# Editing a minibinder against a penicillinase repressor

Our target is a bacterial penicillinase repressor: MPKRLDRQLTDLELELMQLVWRLGECTIRDVYEALPQGRDLAYTTVATMIKILEQKGAVTCQKKDRAITVKPRIERSQYESASLRHLNERVFQGDATTMVTRLLDESELTVEELKSLRKLLDERLRS

Our starting point is a 65-residue minibinder: GKKYTMDELFEAFKDVDDDLFRKIFRQLEGVSDDVSDEDVNDLIAQKIMEDEEFFKELVKKLYNQ

Co-folded model of the target and the binder:
């Protein structure tokens, strides 16, 4: 069973996938009700997007009585890693050091966040 | 008639009002007005997940007058 998507998610697909990751096993109605206040999506749009997510391999769906149960088929971290690999290959030509440098340059990290990153690097260097 | 992928159906439906969608769905499936809108939404979701051909027929009715 593949743990990766065959295709990338669109912005709207990812928006809904974020809800599914947060909710875990849920119904399509639960996803609809979890939309931020003021988000203007029709119920049928949400249901259609969940079907698209299923077709892309991001979720599994099961009919349970009167509801469609949805759960993540891939983990958020798996999607994050695949997206970074894709970006690294297509934009940074495999140069992860440049990608990380650009991220740090574009980020407003606190001193605490920088210290956490340094700790992670130190741990990797001890291996 | 054009055949639609799920992505094309999404583009067709993203702006469609839920009240209209439910009205047409009730008409096609013979669902009583006594059934709540919430329960109709559940039935619509089941059809989208299980029966893409019904979903495509619904699109045809929305755009054929």
């Amino acid at each position: 069973m593949p743990k990766r998507l065959d295709r990338q998610l669109t912005d709207l697909e990812l928006e809904l996938m974020q809800l599914v990751w947060r909710l875990g096993e849920c119904t399509i109605r639960d996803v609809y009700e979890a939309l931020p206040q003021g988000r203007d999506l029709a119920y049928t749009t949400v249901a259609t997007m969940i079907k698209i997510l299923e077709q892309k391999g991001a979720v599994t769906c099961q009919k349970k009585d009167r509801a469609i149960t949805v759960k993540p088929r891939i983990e958020r971290s798996q999607y994050e890693s695949a997206s970074l690999r894709h970006l690294n290959e297509r934009v940074f030509q495999g140069d992860a050091t440049t990608m990380v440098t650009r991220l740090l340059d574009e980020s407003e990290l606190t001193v605490e966040e920088l210290k956490s990153l340094r700790k992670l690097l130190d741990e990797r260097l001890r291996s | 008639g054009k055949k639609y992928t799920m992505d094309e159906l999404f583009e067709a439906f993203k702006d469609v009002d839920d009240d209209l969608f439910r009205k047409i769905f009730r008409q096609l499936e013979g669902v009583s007005d006594d059934v709540s809108d919430e329960d109709v939404n559940d039935l619509i979701a089941q059809k989208i997940m299980e029966d893409e051909e019904f979903f495509k027929e619904l699109v045809k009715k929305l755009y054929n007058q």

The site is mostly helical. On the target, Thr44 through Gln55 present threonines, nonpolar side chains and a few charges, beside a loop holding Ala42. Nearby lie Ile28, Arg29, a strand surface formed by Cys61, Lys63 and Ile68, and the loop residue Arg66. The binder initially meets this site mainly through its first three helices.

Every structure and outcome here comes from computer prediction, not from measurement. We compare each design with the parent, meaning the best design so far.

## E38A

E38A ranks level with the parent. Binder Glu38, in helix 3, forms a salt bridge with target Arg29 but also sits near the like charge of target Glu33. Alanine gives up both and only grazes Arg29, while binder Asp7 gains a salt bridge with target Arg7. The losses and gains may cancel. We keep Glu38.

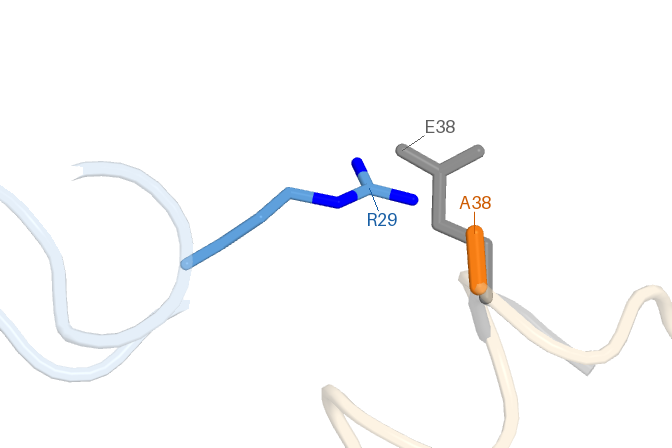
E38A beside target Arg29, with the old side chain gray, the new one orange and target residues blue. Only one of the repeated predictions is pictured each time, with dashes for its possible hydrogen bonds; a bond that most other predictions lack is treated as absent in the text.

## N41V + I48Y

This pair scores far below the parent, and we drop it. In helix 3, binder Asn41 rests against target Tyr43, and binder Ile48 against target Ala47 and Lys51. The variant cannot be placed reliably, so we have no new contacts to read. Tyrosine may be too bulky here, or valine may suit the helix poorly.

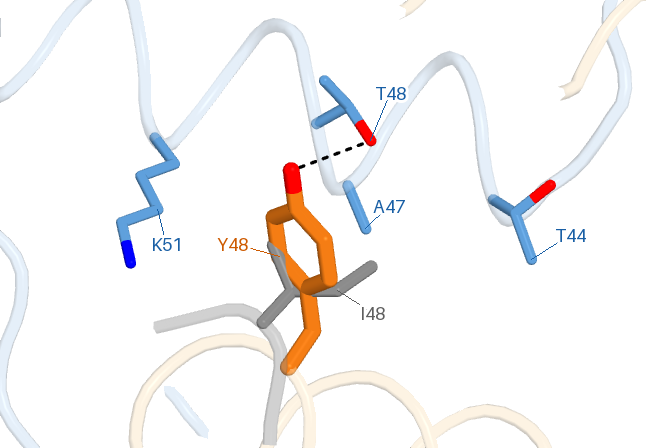
I48Y with target Thr44, Ala47, Thr48 and Lys51.

## F13L + D42S

With F13L + D42S, the ranking holds steady. Binder Phe13, in helix 1, only brushes target Thr45 and Thr48, and leucine still brushes Thr45. Binder Asp42, in helix 3, is on the fringe of target Arg29, Tyr43 and Arg66, and serine stays near the latter two. Such light contacts probably leave little to lose. The parent stays.

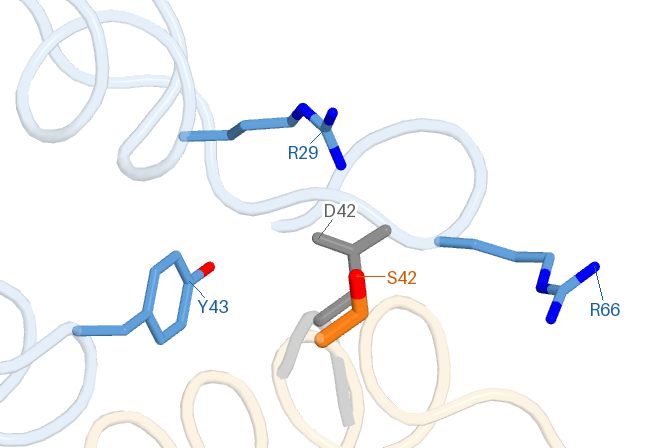
D42S with target Arg29, Tyr43 and Arg66.

## F21L

F21L scores about the same as the parent. Binder Phe21, in helix 2, leans on target Thr44, and leucine does likewise. Threonine offers a methyl group to nonpolar neighbors, and covering it apparently requires no aromatic ring. We retain Phe21.

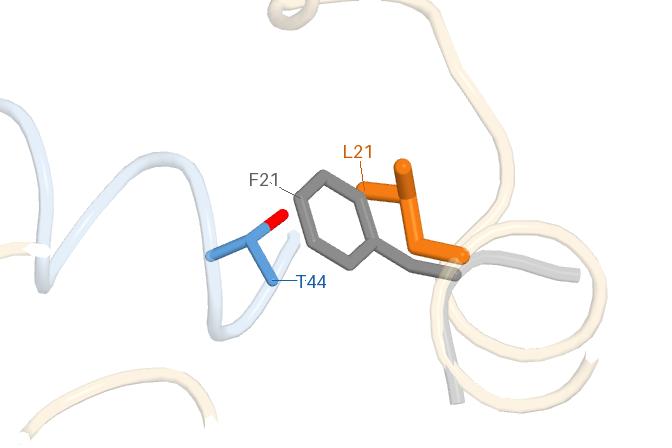
F21L next to target Thr44.

## F21K + D42Q

Together, F21K and D42Q are predicted to weaken binding greatly. The modelled placement becomes too uncertain to show contacts. Lysine puts a charge where binder Phe21 covers target Thr44, a plausible cause given that leucine is tolerated. But glutamine also replaces the negative charge of binder Asp42 near target Arg29 and Arg66, so we cannot assign the blame. Both edits are discarded.

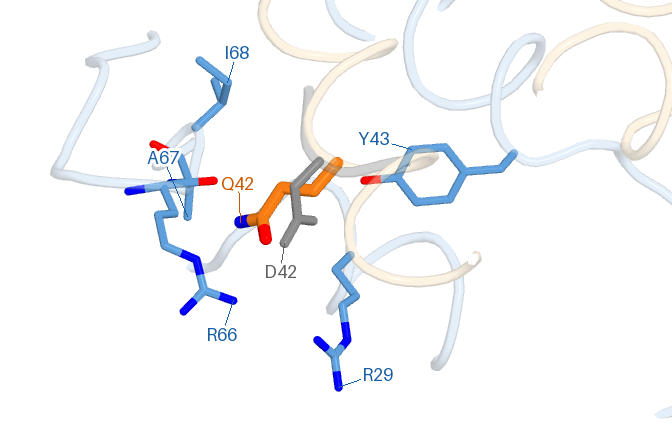
D42Q, with the variant laid onto the earlier design's pose, near target Arg29, Tyr43 and Arg66.

## I44V

I44V leaves the ranking essentially unchanged. Binder Ile44, in helix 3, sits against target Thr44, which valine, one carbon shorter, scarcely reaches. That contact seems to contribute little by itself. Ile44 remains.

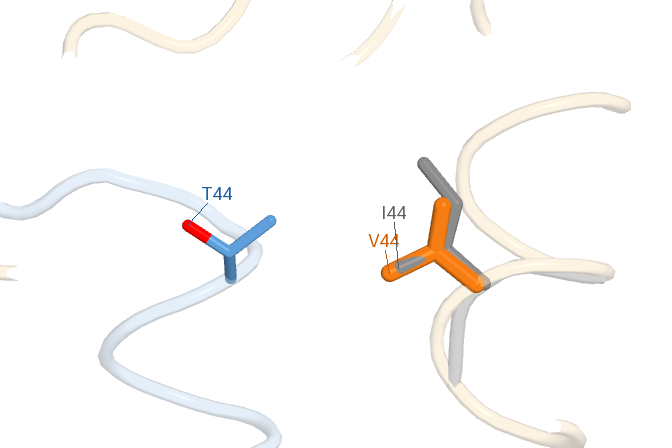
I44V next to target Thr44.

## Q46Y

For Q46Y, we get a tie with the parent. Binder Gln46, in helix 3, hydrogen-bonds to the backbone of target Arg66 and touches target Ile68. Tyrosine loses the bond and lies against target Lys63 and Ile68. This looks like an even trade of polar contact for packing, and we stay with glutamine.

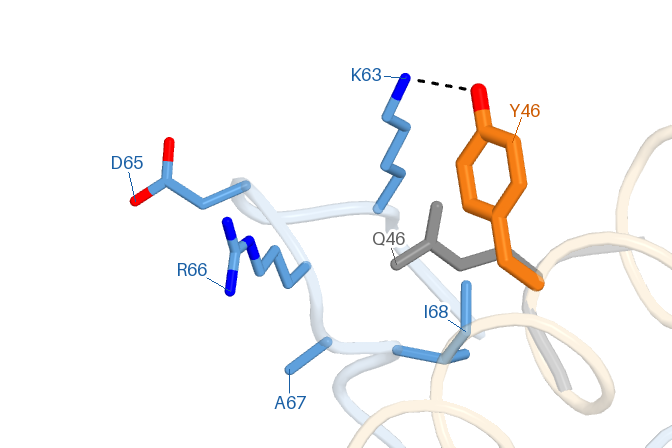
Q46Y among target Lys63, Arg66 and Ile68.

## D18I

D18I ranks worse. Binder Asp18, in helix 2, nestles against target Ala42 and Tyr43 and hydrogen-bonds to the Tyr43 backbone. Isoleucine cannot make that bond and touches target Thr44 instead. New contacts elsewhere, including binder Phe10 with target Ile52, do not make up the difference. I infer that this spot favors a small hydrogen-bond acceptor, and Asp18 stays.

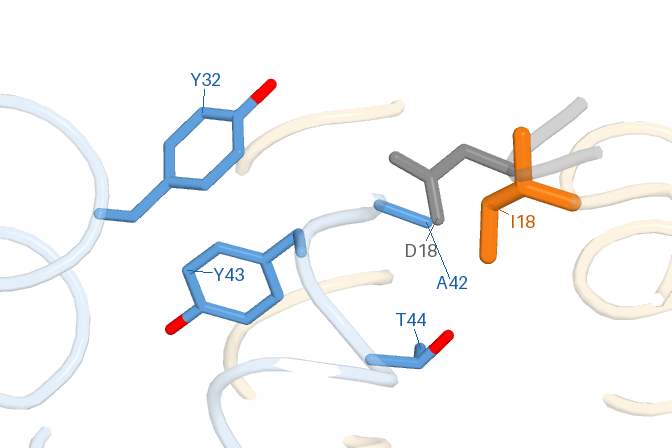
D18I with target Ala42, Tyr43 and Thr44.

## E50D + L58M

E50D + L58M scores above the parent. At binder position 50, in helix 3, the shorter aspartate preserves the salt bridge with target Lys63. Position 58, in helix 4, makes no lasting target contact with either side chain. Elsewhere, binder Met6 gains target Thr48 and the binder's Glu38 backbone bonds to target Arg29, while binder Met49 loses target Ile28. These contacts do not clearly explain the gain or single out an edit. Both go into the new parent.

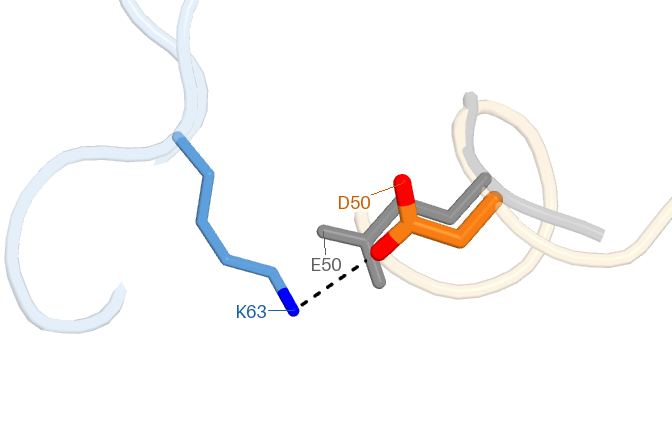
E50D facing target Lys63.

## E38D

E38D ranks neither better nor worse. Aspartate keeps the salt bridge and backbone hydrogen bond that binder Glu38 makes with target Arg29, presses closer against that arginine, and avoids target Glu33. As with alanine, the side chain here seems to matter little. We continue with glutamate.

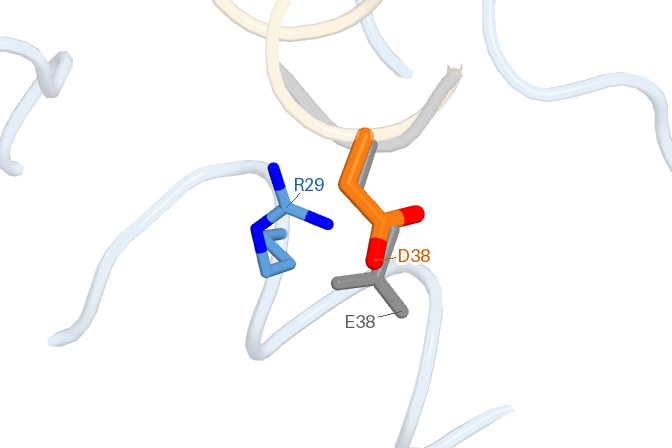
E38D beside target Arg29.

## D7S

The score hardly moves with D7S. Binder Asp7, in helix 1, lies near another negative charge, target Glu13. Serine removes that pairing and makes only a glancing contact with target Ile52. Any repulsion is probably mild, and the parent is unchanged.

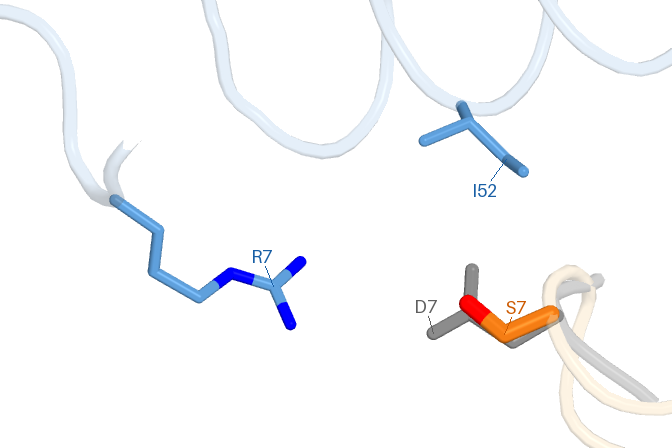
D7S with target Arg7 and Ile52.

## F10S + A45I

This combination ranks far worse. Binder Phe10, in helix 1, covers target Leu12, Thr45 and Met49. Of these, serine keeps only Met49, though it hydrogen-bonds to target Glu13. In helix 3, isoleucine retains binder Ala45's contact with target Tyr43 and adds target Ala47. Meanwhile, binder Met6 loses target Thr48 and Lys51. Lost nonpolar cover or crowding at position 45 could be responsible, and we take neither edit.

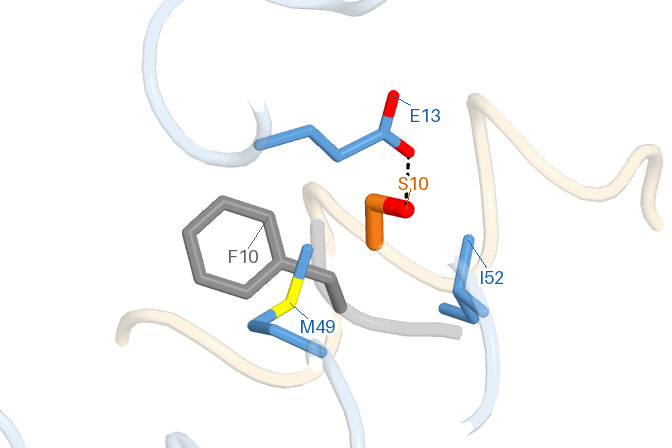
F10S, with the old binder laid onto the new pose, near target Glu13, Met49 and Ile52.

## D18Y + D50E

The prediction for D18Y + D50E is much weaker binding. Tyrosine at binder position 18 still touches target Ala42 and hydrogen-bonds to target Thr45, but gives up the Tyr43 backbone bond. Binder Phe21 also loses target Thr44. Glutamate at 50 restores the starting residue and keeps the bridge to target Lys63. Given the isoleucine result, I suspect position 18, although this pair cannot isolate it. Both aspartates stay.

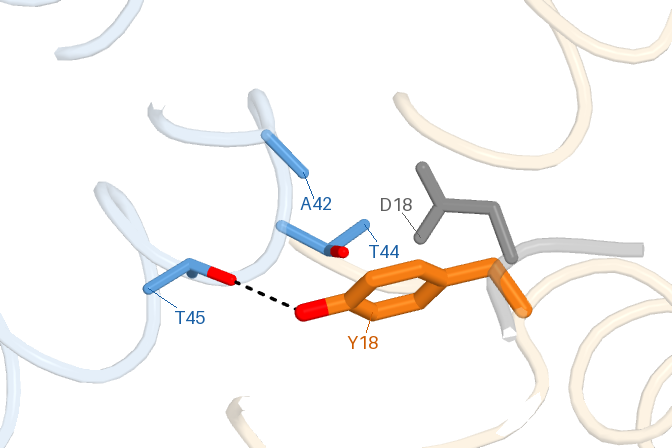
D18Y, with the old binder laid onto the new pose, near target Ala42, Thr44 and Thr45.

## D7E + M49F

D7E + M49F ranks better than the parent. Binder Asp7 sits near target Glu13, whereas the longer glutamate forms a salt bridge with target Arg7 and touches target Ile52. Binder Met49, in helix 3, contacts target Ile50, Lys51, Cys61 and Ile68. Phenylalanine keeps these and reaches target Ile28, though a backbone hydrogen bond to Lys51 disappears. Better charge pairing, a fuller nonpolar pocket, or both may account for the gain. We carry both edits forward.

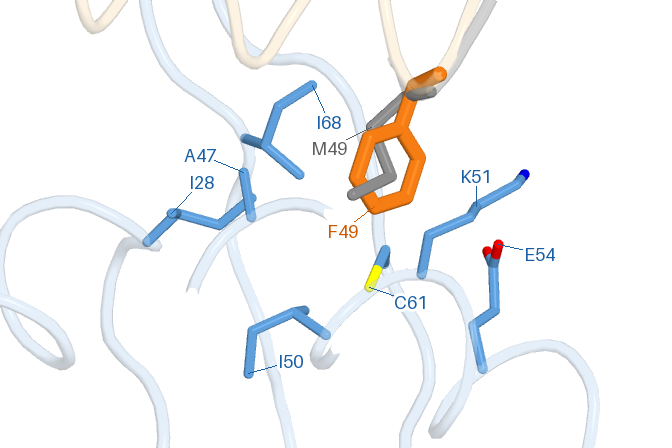
M49F among target Ile28, Ile50, Lys51, Cys61 and Ile68.

## V16Q

V16Q is predicted to strengthen binding. Binder Val16, in the loop after helix 1, only skims target Ala42. Glutamine settles against Ala42 and hydrogen-bonds to its backbone and to target Thr45. Nearby, binder Asp18 gains bonds to the side chain and backbone of target Thr44, and binder Phe13 settles on Thr45. Binder Met6 loses target Lys51, Ile52 and Gln55, but the richer hydrogen-bond network appears to outweigh that. This design becomes the parent.

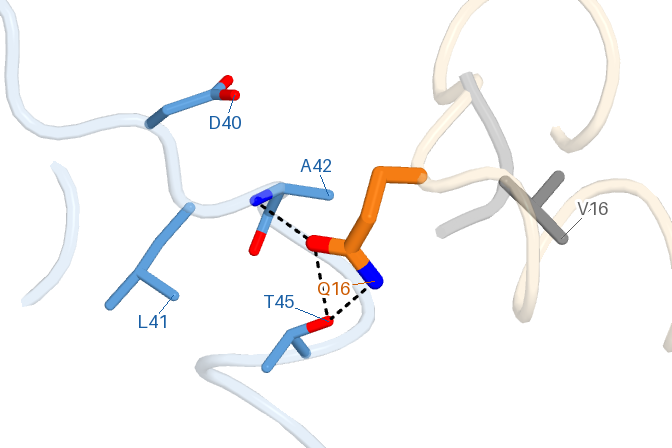
V16Q with target Leu41, Ala42 and Thr45.

## E38Y + Q46F

E38Y + Q46F scores on a par with the parent. Tyrosine at binder position 38 keeps the backbone bond to target Arg29 and replaces the salt bridge with packing. Phenylalanine at 46 loses the bond to the target's Arg66 backbone but spreads across target Lys63, Arg66, Ala67 and Ile68. Once more, polar and nonpolar contacts seem interchangeable at these positions. We adopt neither edit.

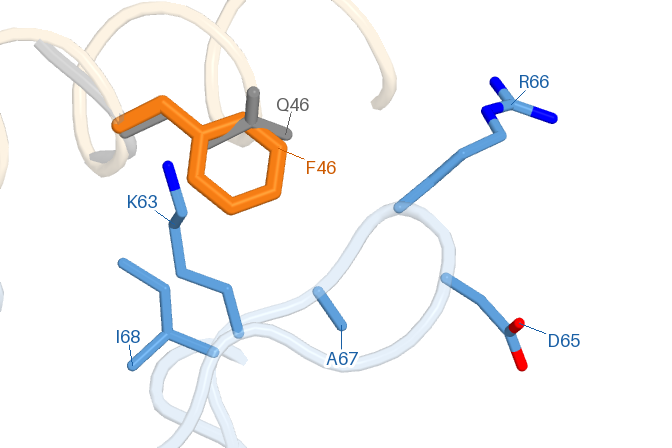
Q46F among target Lys63, Arg66, Ala67 and Ile68.

## What this target wants from a binder

The best design carries D7E + V16Q + M49F + E50D + L58M: GKKYTMEELFEAFKDQDDDLFRKIFRQLEGVSDDVSDEDVNDLIAQKIFDDEEFFKEMVKKLYNQ

It ranks far better than the start, and its interface is predicted with confidence.

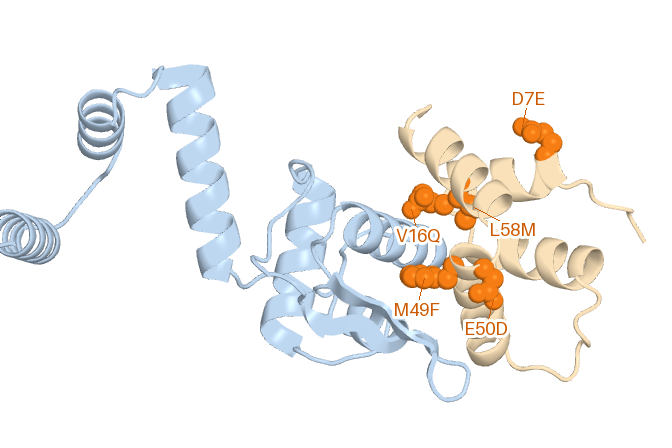
The whole final complex, with the target pale blue, the binder pale orange and side chains that differ from the start as orange spheres.

The predictions favor hydrogen-bonding side chains facing the target from Ala42 to Thr45, supplied by binder Gln16 and Asp18. Gln16 is the only gain traced to a single edit, and both designs that put a larger, less polar residue at 18 rank worse.

They also favor nonpolar cover. Binder Phe49 fills the pocket around target Ile28, Ile50, Cys61 and Ile68, although it arrives together with Glu7. Binder Ile48 lies alongside, and either phenylalanine or leucine serves at 21, over target Thr44. In the final model, the binder's helix 4 covers target Met49 and Ile52 through Phe55, Val59 and Leu62, while Met6, Glu7 and Phe10 are no longer among the main contacts. Those helix 4 positions remain untested.

An acidic residue at binder position 50 consistently pairs with target Lys63. Binder positions 38 and 46 accept varied chemistry, so extra contacts there need not improve the ranking.

Besides replacing Asp18, the predictions argue against the pairs N41V + I48Y, F21K + D42Q and F10S + A45I. The likely lesson, with no edit in those pairs isolated, is to avoid crowding helix 3 against the target or putting polar side chains where nonpolar ones cover its surface.